A tryptophan with a phenylalanine beside it marks one end of the binding site on this target, an archaeal PIN domain-containing protein. From that aromatic pair, a mostly helical surface stretches away, mixing hydrophobic and charged side chains.

The target sequence is: MTLTLRIAVDSSVIVKWFKKGEEFEEEALKFRDDVFSGSINAVISEWVYLEVVRGLVKIGLQENMIDRAYDTLKEAAYLGFIEVIPVSNLLDEAKKLEIRLRLYASDAVNLATALKNSINMLSEDRHLHRKSVGDYLVKRGLRVFRLKDLYKTR

The starting design, a minibinder of 88 residues, is: DEEEEEKKKRKRRYLRIVLLELKILLLDLYMDEDVDDDFFNEAFDLIDELFDLLDEIEDGAEEEEIEEAIERIRRKLRRYKREREEEQ

This is the structural model for those sequences.
């Protein structure tokens, strides 16, 4: 019944599901497998869909593969493997975070996903690993994890 | 009736989960190996067409066609794995 781990995730992790040769690819695919097996409940902001698309455009994936990645994520969410939070539900918290932590709007929305749900964050984005972000989350009993923190692969 | 309609909804949900699982297996081949582009594209496109069919159809007859297509994809995936192991 209860999932083992519920964690907020951003596009810095999810793009690794669709691009060969990324750093921490093995750990990212393990995370994907844990999400699709139901062992981990991944929570994303609705905006992450477009961030994944942008990330895949930037690395030069063909349009059909970008379409497939987007559709796969939407299908996974429809079936309940990924939990998606509407951006409209995150705006007030994201505004606070943007102001208090001087974050870009997209980073603030993604971090708001974690804070509004009182769950940890998984991200490979250096901006979310700044000391000020970590200190803010620690005061609330939360952390920002990297893939290597979840999986010990050499 | 309502019970029969619920049974059909559960079957269609199950088929969607199987189709998603097949997409993940295809992505594993893409990520780990040089999969034949024609096979990968055709299989992925077929899975998307089956999702579209499930969205449009509430009659059980097309469900049998979807199940047959799924098994064909599974057989091709198993054949790919065997042929790769034999080439070692």

All structures and effects on binding described here are computed, so treat them as plausible estimates that no experiment has checked.

The binder lays its first helix along the site, from target L79 and F81 to the aromatic pair, W17 and F18. Its second helix meets target M65, R68 and E75. Every swap is made in the binder, and each variant is compared with the template, meaning the best design so far.

What does D to Q at position 28 do? It is predicted to be harmful. Binder D28 forms a salt bridge with target R32, whereas the neutral glutamine hydrogen-bonds to the backbone of target W17 and lies against W17, F18 and K20. The whole binder shifts, loosening its contact with target L79 and bringing its own E21 near the like-charged target D33. The salt bridge may help hold the helix in register.

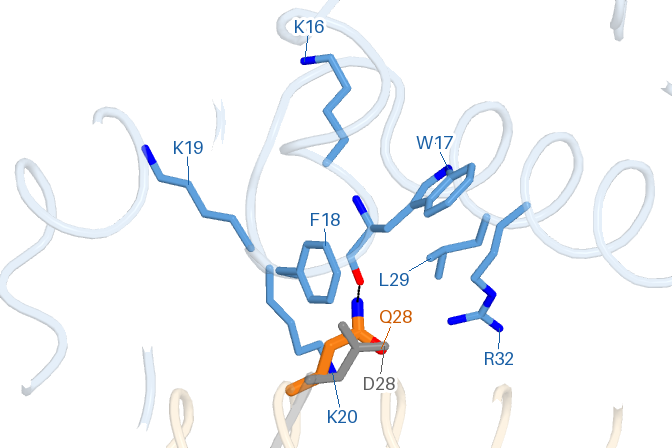
D to Q at position 28, with the old binder laid onto the new pose, shows the old side chain in gray, the new in orange and target residues including W17, F18, K20 and R32 in blue. Only one of the repeated predictions is pictured each time, with dashes for its possible hydrogen bonds; the text goes by what most predictions agree on, which may be fewer bonds.

How does F to Y at position 44 fare? This swap is predicted to be harmful. Both rings rest against target R68, and the added hydroxyl hydrogen-bonds to the R68 backbone and to target T72. Elsewhere, binder M31 loses touch with target F18. The new bonds may not repay the cost of taking a hydroxyl out of water.

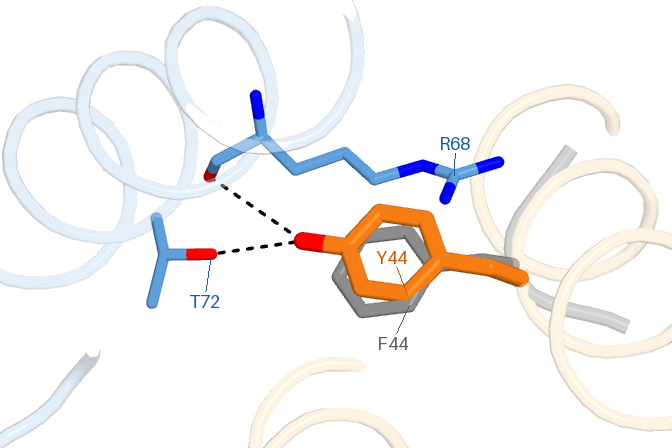
F to Y at position 44 is shown beside target R68 and T72.

What follows from I to Y at position 24? The prediction is that it is very harmful. Binder I24 nestles against target R32 and F36, but with tyrosine the binder cannot be placed reliably. A long ring with a polar tip probably fits this space poorly.

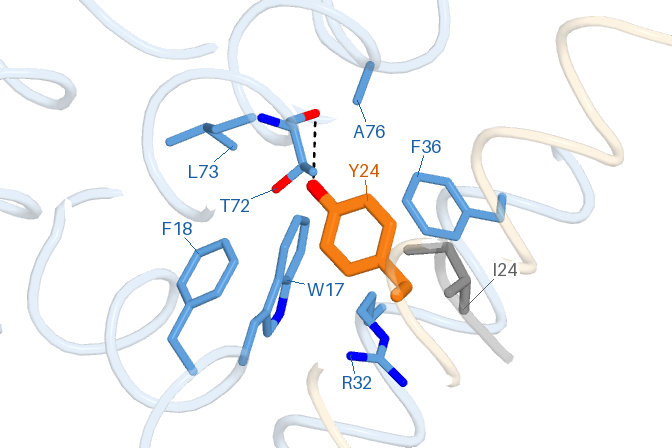
I to Y at position 24 appears among target W17, F18, R32, F36 and T72.

And M to Q at position 31? It is predicted to be harmful. The methionine reaches target W17, F18, K19, K20, E25 and L29, while glutamine keeps only K20. The side chains are similar in length, which suggests that this pocket prefers a nonpolar occupant.

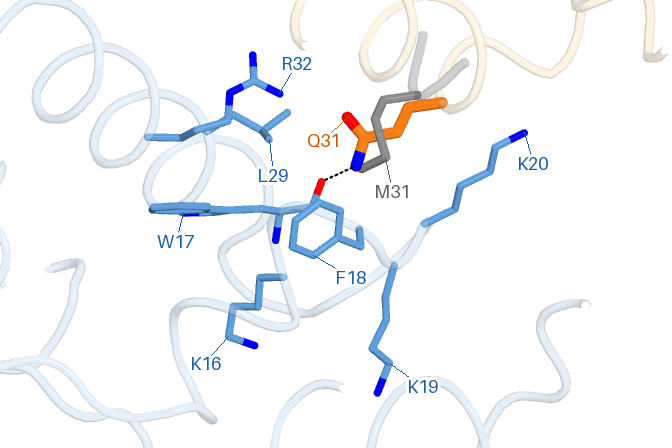
Target W17, F18, K19, K20 and L29 surround M to Q at position 31.

What comes of F to E at position 44? A harmful effect is predicted. Glutamate still touches target R68, as the ring does, but forms no salt bridge with it. Target E75 meanwhile trades its salt bridge with binder K23 for one with binder R16. An opposite charge seems a poor substitute for a broad nonpolar face against this arginine.

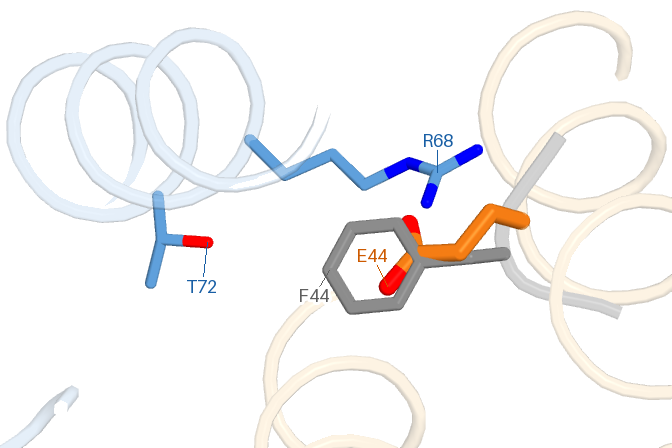
F to E at position 44 is drawn with target R68 and T72.

What happens with L to Q at position 20 together with D to S at position 34? The pair is predicted to be severely harmful. Binder L20 sits in a hydrophobic cup formed by target F36, A76, L79 and F81, while binder D34, in a loop, only grazes target K20. The variant has no dependable modelled arrangement. An amide in the cup is the likelier cause, though neither swap is tested alone.

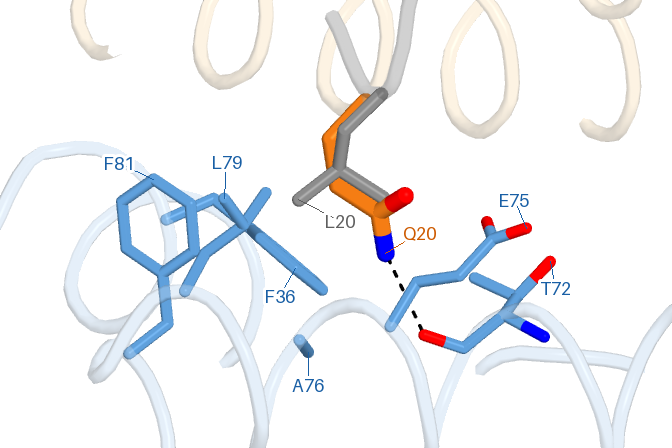
L to Q at position 20 faces target F36, A76, L79 and F81.

How about L to Y at position 20? This is predicted to be very harmful. The leucine's fit among target F36, A76, L79 and F81 gives way to a complex too uncertain to interpret. Tyrosine is larger and more polar, and the cup may tolerate neither property.

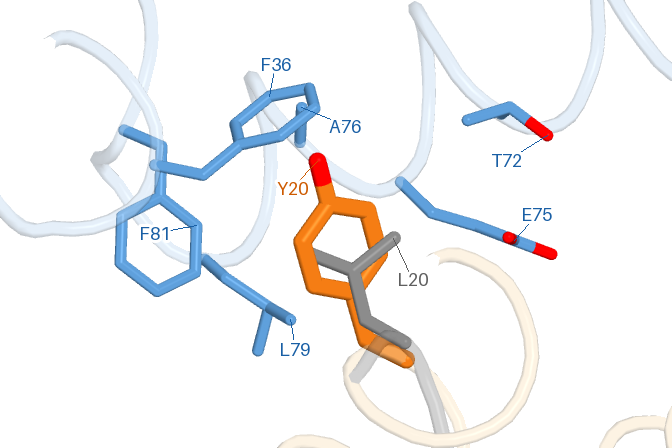
L to Y at position 20 is shown with target F36, A76, L79 and F81.

Does R to L at position 13 change anything? It is predicted to be harmless, with no clear gain, so the template stays. The arginine leans on target L79 and hydrogen-bonds to its backbone, whereas leucine scarcely reaches it. Those arginine contacts apparently contribute little.

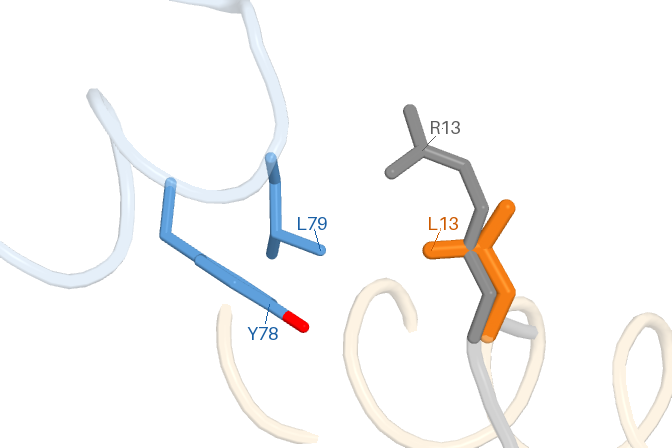
R to L at position 13 lies near target Y78 and L79.

What about I to V at position 17 with L to I at position 27? Together they are predicted to be harmful. The shorter valine keeps target F81 but loses L79. Isoleucine touches target F18 just as leucine does, yet binder Y30 loses its contact and backbone hydrogen bond with target K20. Either swap, or both, could be responsible.

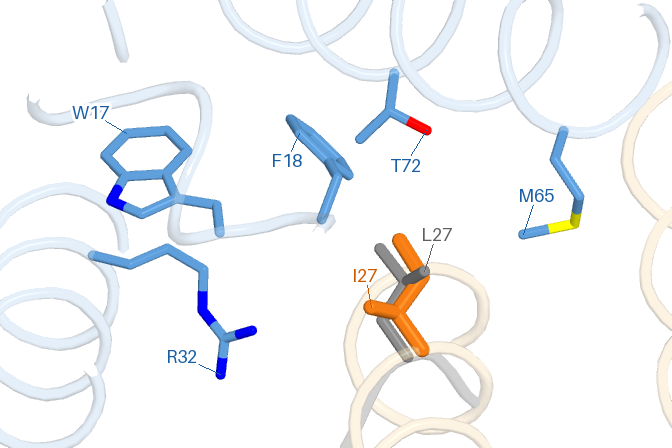
L to I at position 27 appears with target W17, F18, R32, M65 and T72.

Where does F to I at position 44 lead? It is predicted to be harmful. Isoleucine remains against target R68, while the backbone hydrogen bond to target K20 passes from binder Y30 to M31, which loses target K19. Taken with the tyrosine and glutamate variants, this suggests that the position suits a flat, wholly nonpolar ring, a shape that can lie along an arginine.

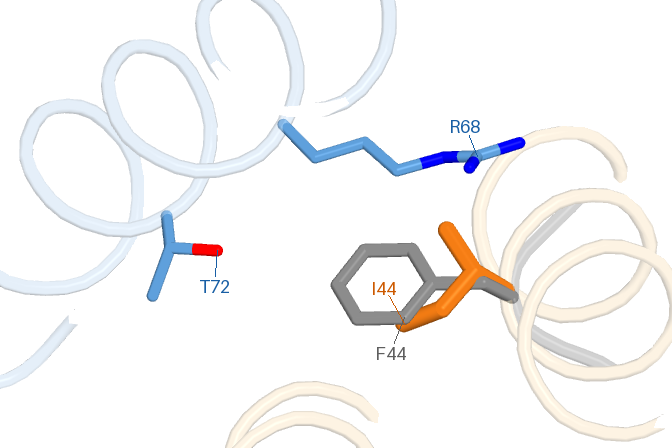
Target R68 and T72 accompany F to I at position 44.

What is the effect of L to Y at position 27? It is predicted to be helpful, and this variant becomes the template. Both side chains contact target F18, and binder Y30 gives up its backbone hydrogen bond to target K20. Pairing aromatic rings may be favorable, but the contacts alone do not explain the gain.

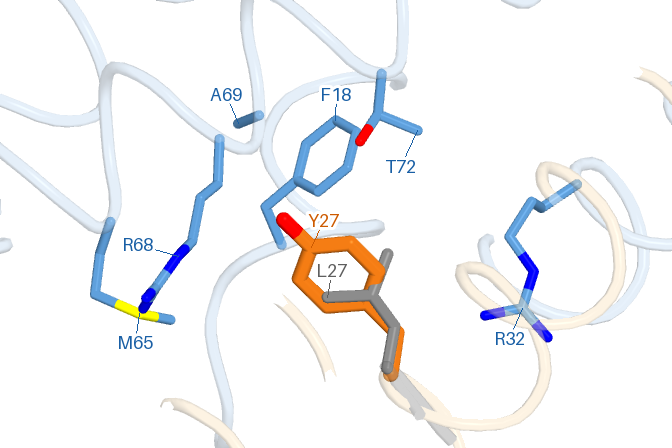
L to Y at position 27 is drawn among target F18, M65, R68, A69 and T72.

How does I to F at position 24 turn out? The swap is predicted to be harmful. Phenylalanine keeps target R32 and F36 and adds W17, F18 and T72, while binder Y27 picks up target M65, R68 and A69. However, binder R13 and I17 no longer rest on target L79, and binder N41 loses its hydrogen bond to target R68. As with tyrosine here, the ring may be too bulky, gaining local contact at the expense of the wider fit.

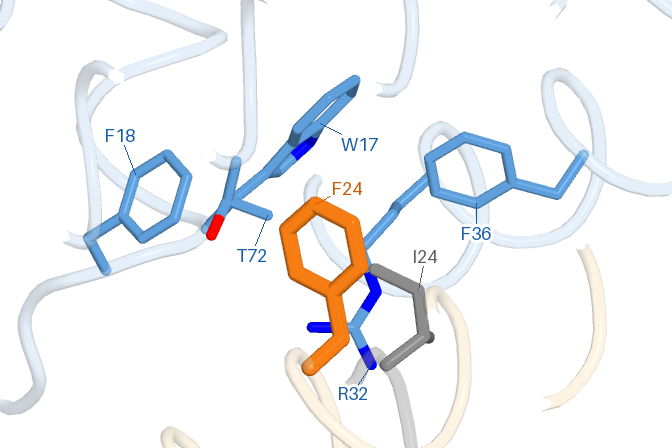
I to F at position 24 is shown with target W17, F18, R32, F36 and T72.

What do R to Y at position 13 and F to W at position 51 do together? They are predicted to be helpful, and both enter the template. Tyrosine preserves the arginine's contact with target L79, including the hydrogen bond to its backbone. At position 51, phenylalanine meets only target E75, while the larger tryptophan also covers Y78 and L79. That extra burial is a plausible reason, but the credit cannot be divided between the swaps.

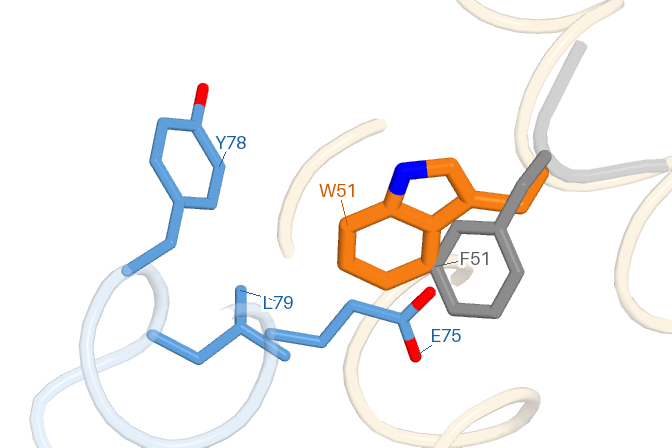
F to W at position 51 appears beside target E75, Y78 and L79.

And D to E at position 37? This is predicted to be harmless, leaving the design about level, and it is not kept. Neither acid makes lasting contact with the target from this spot on the second helix, and the charge is unchanged.

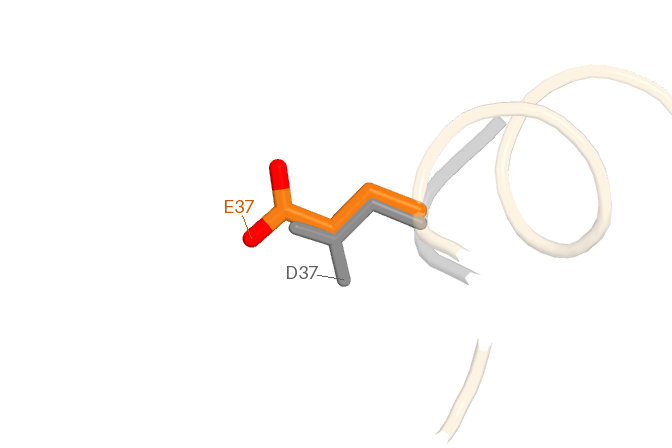
D to E at position 37 has no target residue near enough to draw.

What results from I to T at position 17? The prediction is a harmless swap, and the template keeps isoleucine. Threonine touches the same target residues, L79 and F81, and binder Y27 gains a hydrogen bond to the backbone of target A69. Threonine branches as isoleucine does, which may preserve enough of the fit.

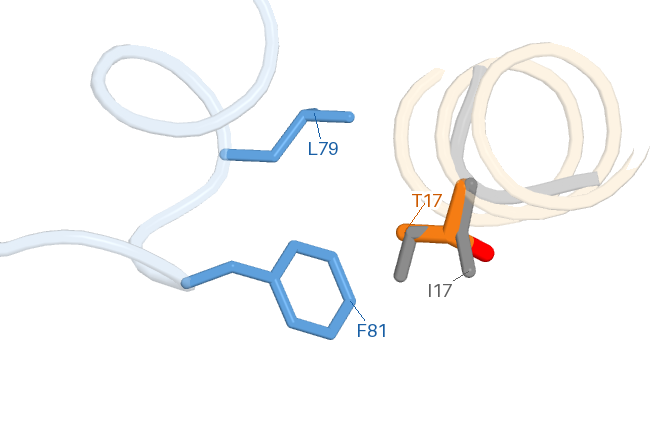
I to T at position 17 faces target L79 and F81.

How does M to F at position 31 compare? It is predicted to be helpful and is carried into the template. Methionine by now contacts target W17, F18, K19, K20 and L29, and the ring exchanges F18 for E25. Next door, binder Y30 leaves target M65, meets K19 and hydrogen-bonds to the K20 backbone. A hydrophobic side chain less flexible than methionine may settle more readily here.

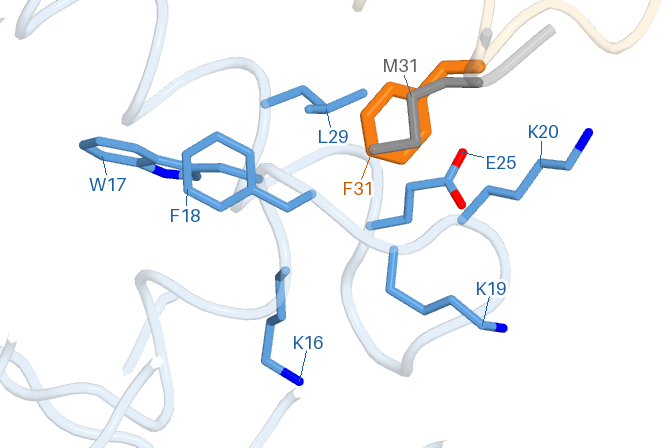
M to F at position 31 sits among target W17, K19, K20, E25 and L29.

What does Y to K at position 30 bring? It is predicted to be harmful. The tyrosine lies along target K19 and K20 and bonds to the K20 backbone, whereas lysine touches only target M65. Binder F31 gains a backbone hydrogen bond to target K20, evidently not enough to compensate. A positive side chain is probably a poor partner for this lysine-bearing loop.

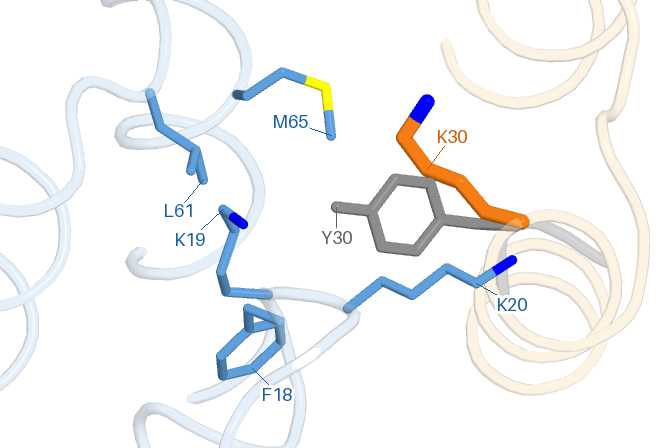
Y to K at position 30 is shown near target K19, K20, L61 and M65.

What about F to L at position 31? It is predicted to be harmless but no improvement, so phenylalanine stays. Leucine retains target K19, K20 and L29 while losing W17 and E25, and binder Y30 trades target K19 and the K20 backbone bond for M65. Alongside the methionine and glutamine results, this suggests that a fairly rigid hydrophobic group matters more here than aromaticity.

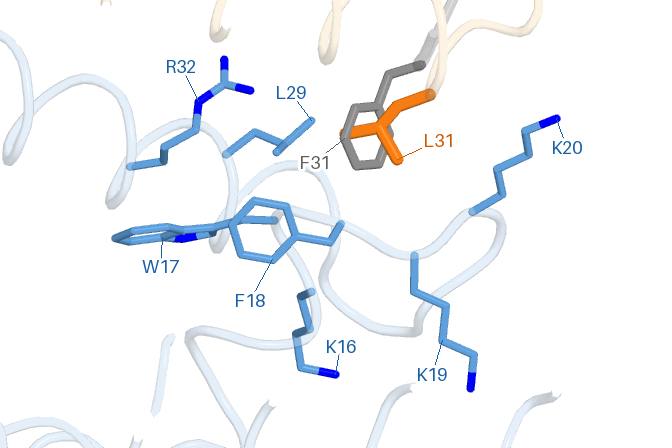
F to L at position 31 appears with target W17, K19, K20 and L29.

The best design overall carries R to Y at position 13, L to Y at position 27, M to F at position 31 and F to W at position 51. It is predicted to be far better than the start, with a confidently modelled interface.

Its sequence is: DEEEEEKKKRKRYYLRIVLLELKILLYDLYFDEDVDDDFFNEAFDLIDELWDLLDEIEDGAEEEEIEEAIERIRRKLRRYKREREEEQ

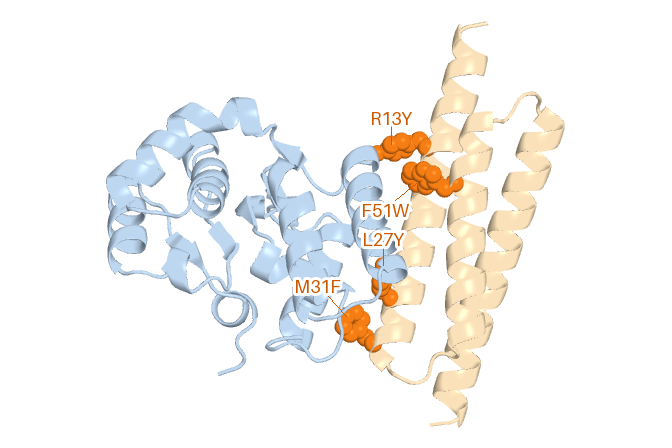
The whole final complex shows the target in pale blue and the binder in pale orange, with side chains that differ from the start as orange spheres.

Against this target, the predictions favor a first helix with moderately sized aliphatic side chains at its center: binder L20 in the cup around target F36, and I24 beside it. Farther along, they favor binder Y27 against target F18, Y30 along the target's lysine loop, and phenylalanine or leucine at position 31. On the second helix they favor F44 against target R68, and W51 over target Y78 and L79, a choice supported only in combination with binder Y13.

Charge pairs flank this core in the modelled complex: binder D28 with target R32, and the untested binder K23 and D45 with target E75 and R68. Binder positions 13, 17 and 37 allow some latitude. The predictions argue against bulky rings at positions 20 and 24, glutamine at 28, 31 and probably 20, lysine at 30, and tyrosine, glutamate or isoleucine at 44.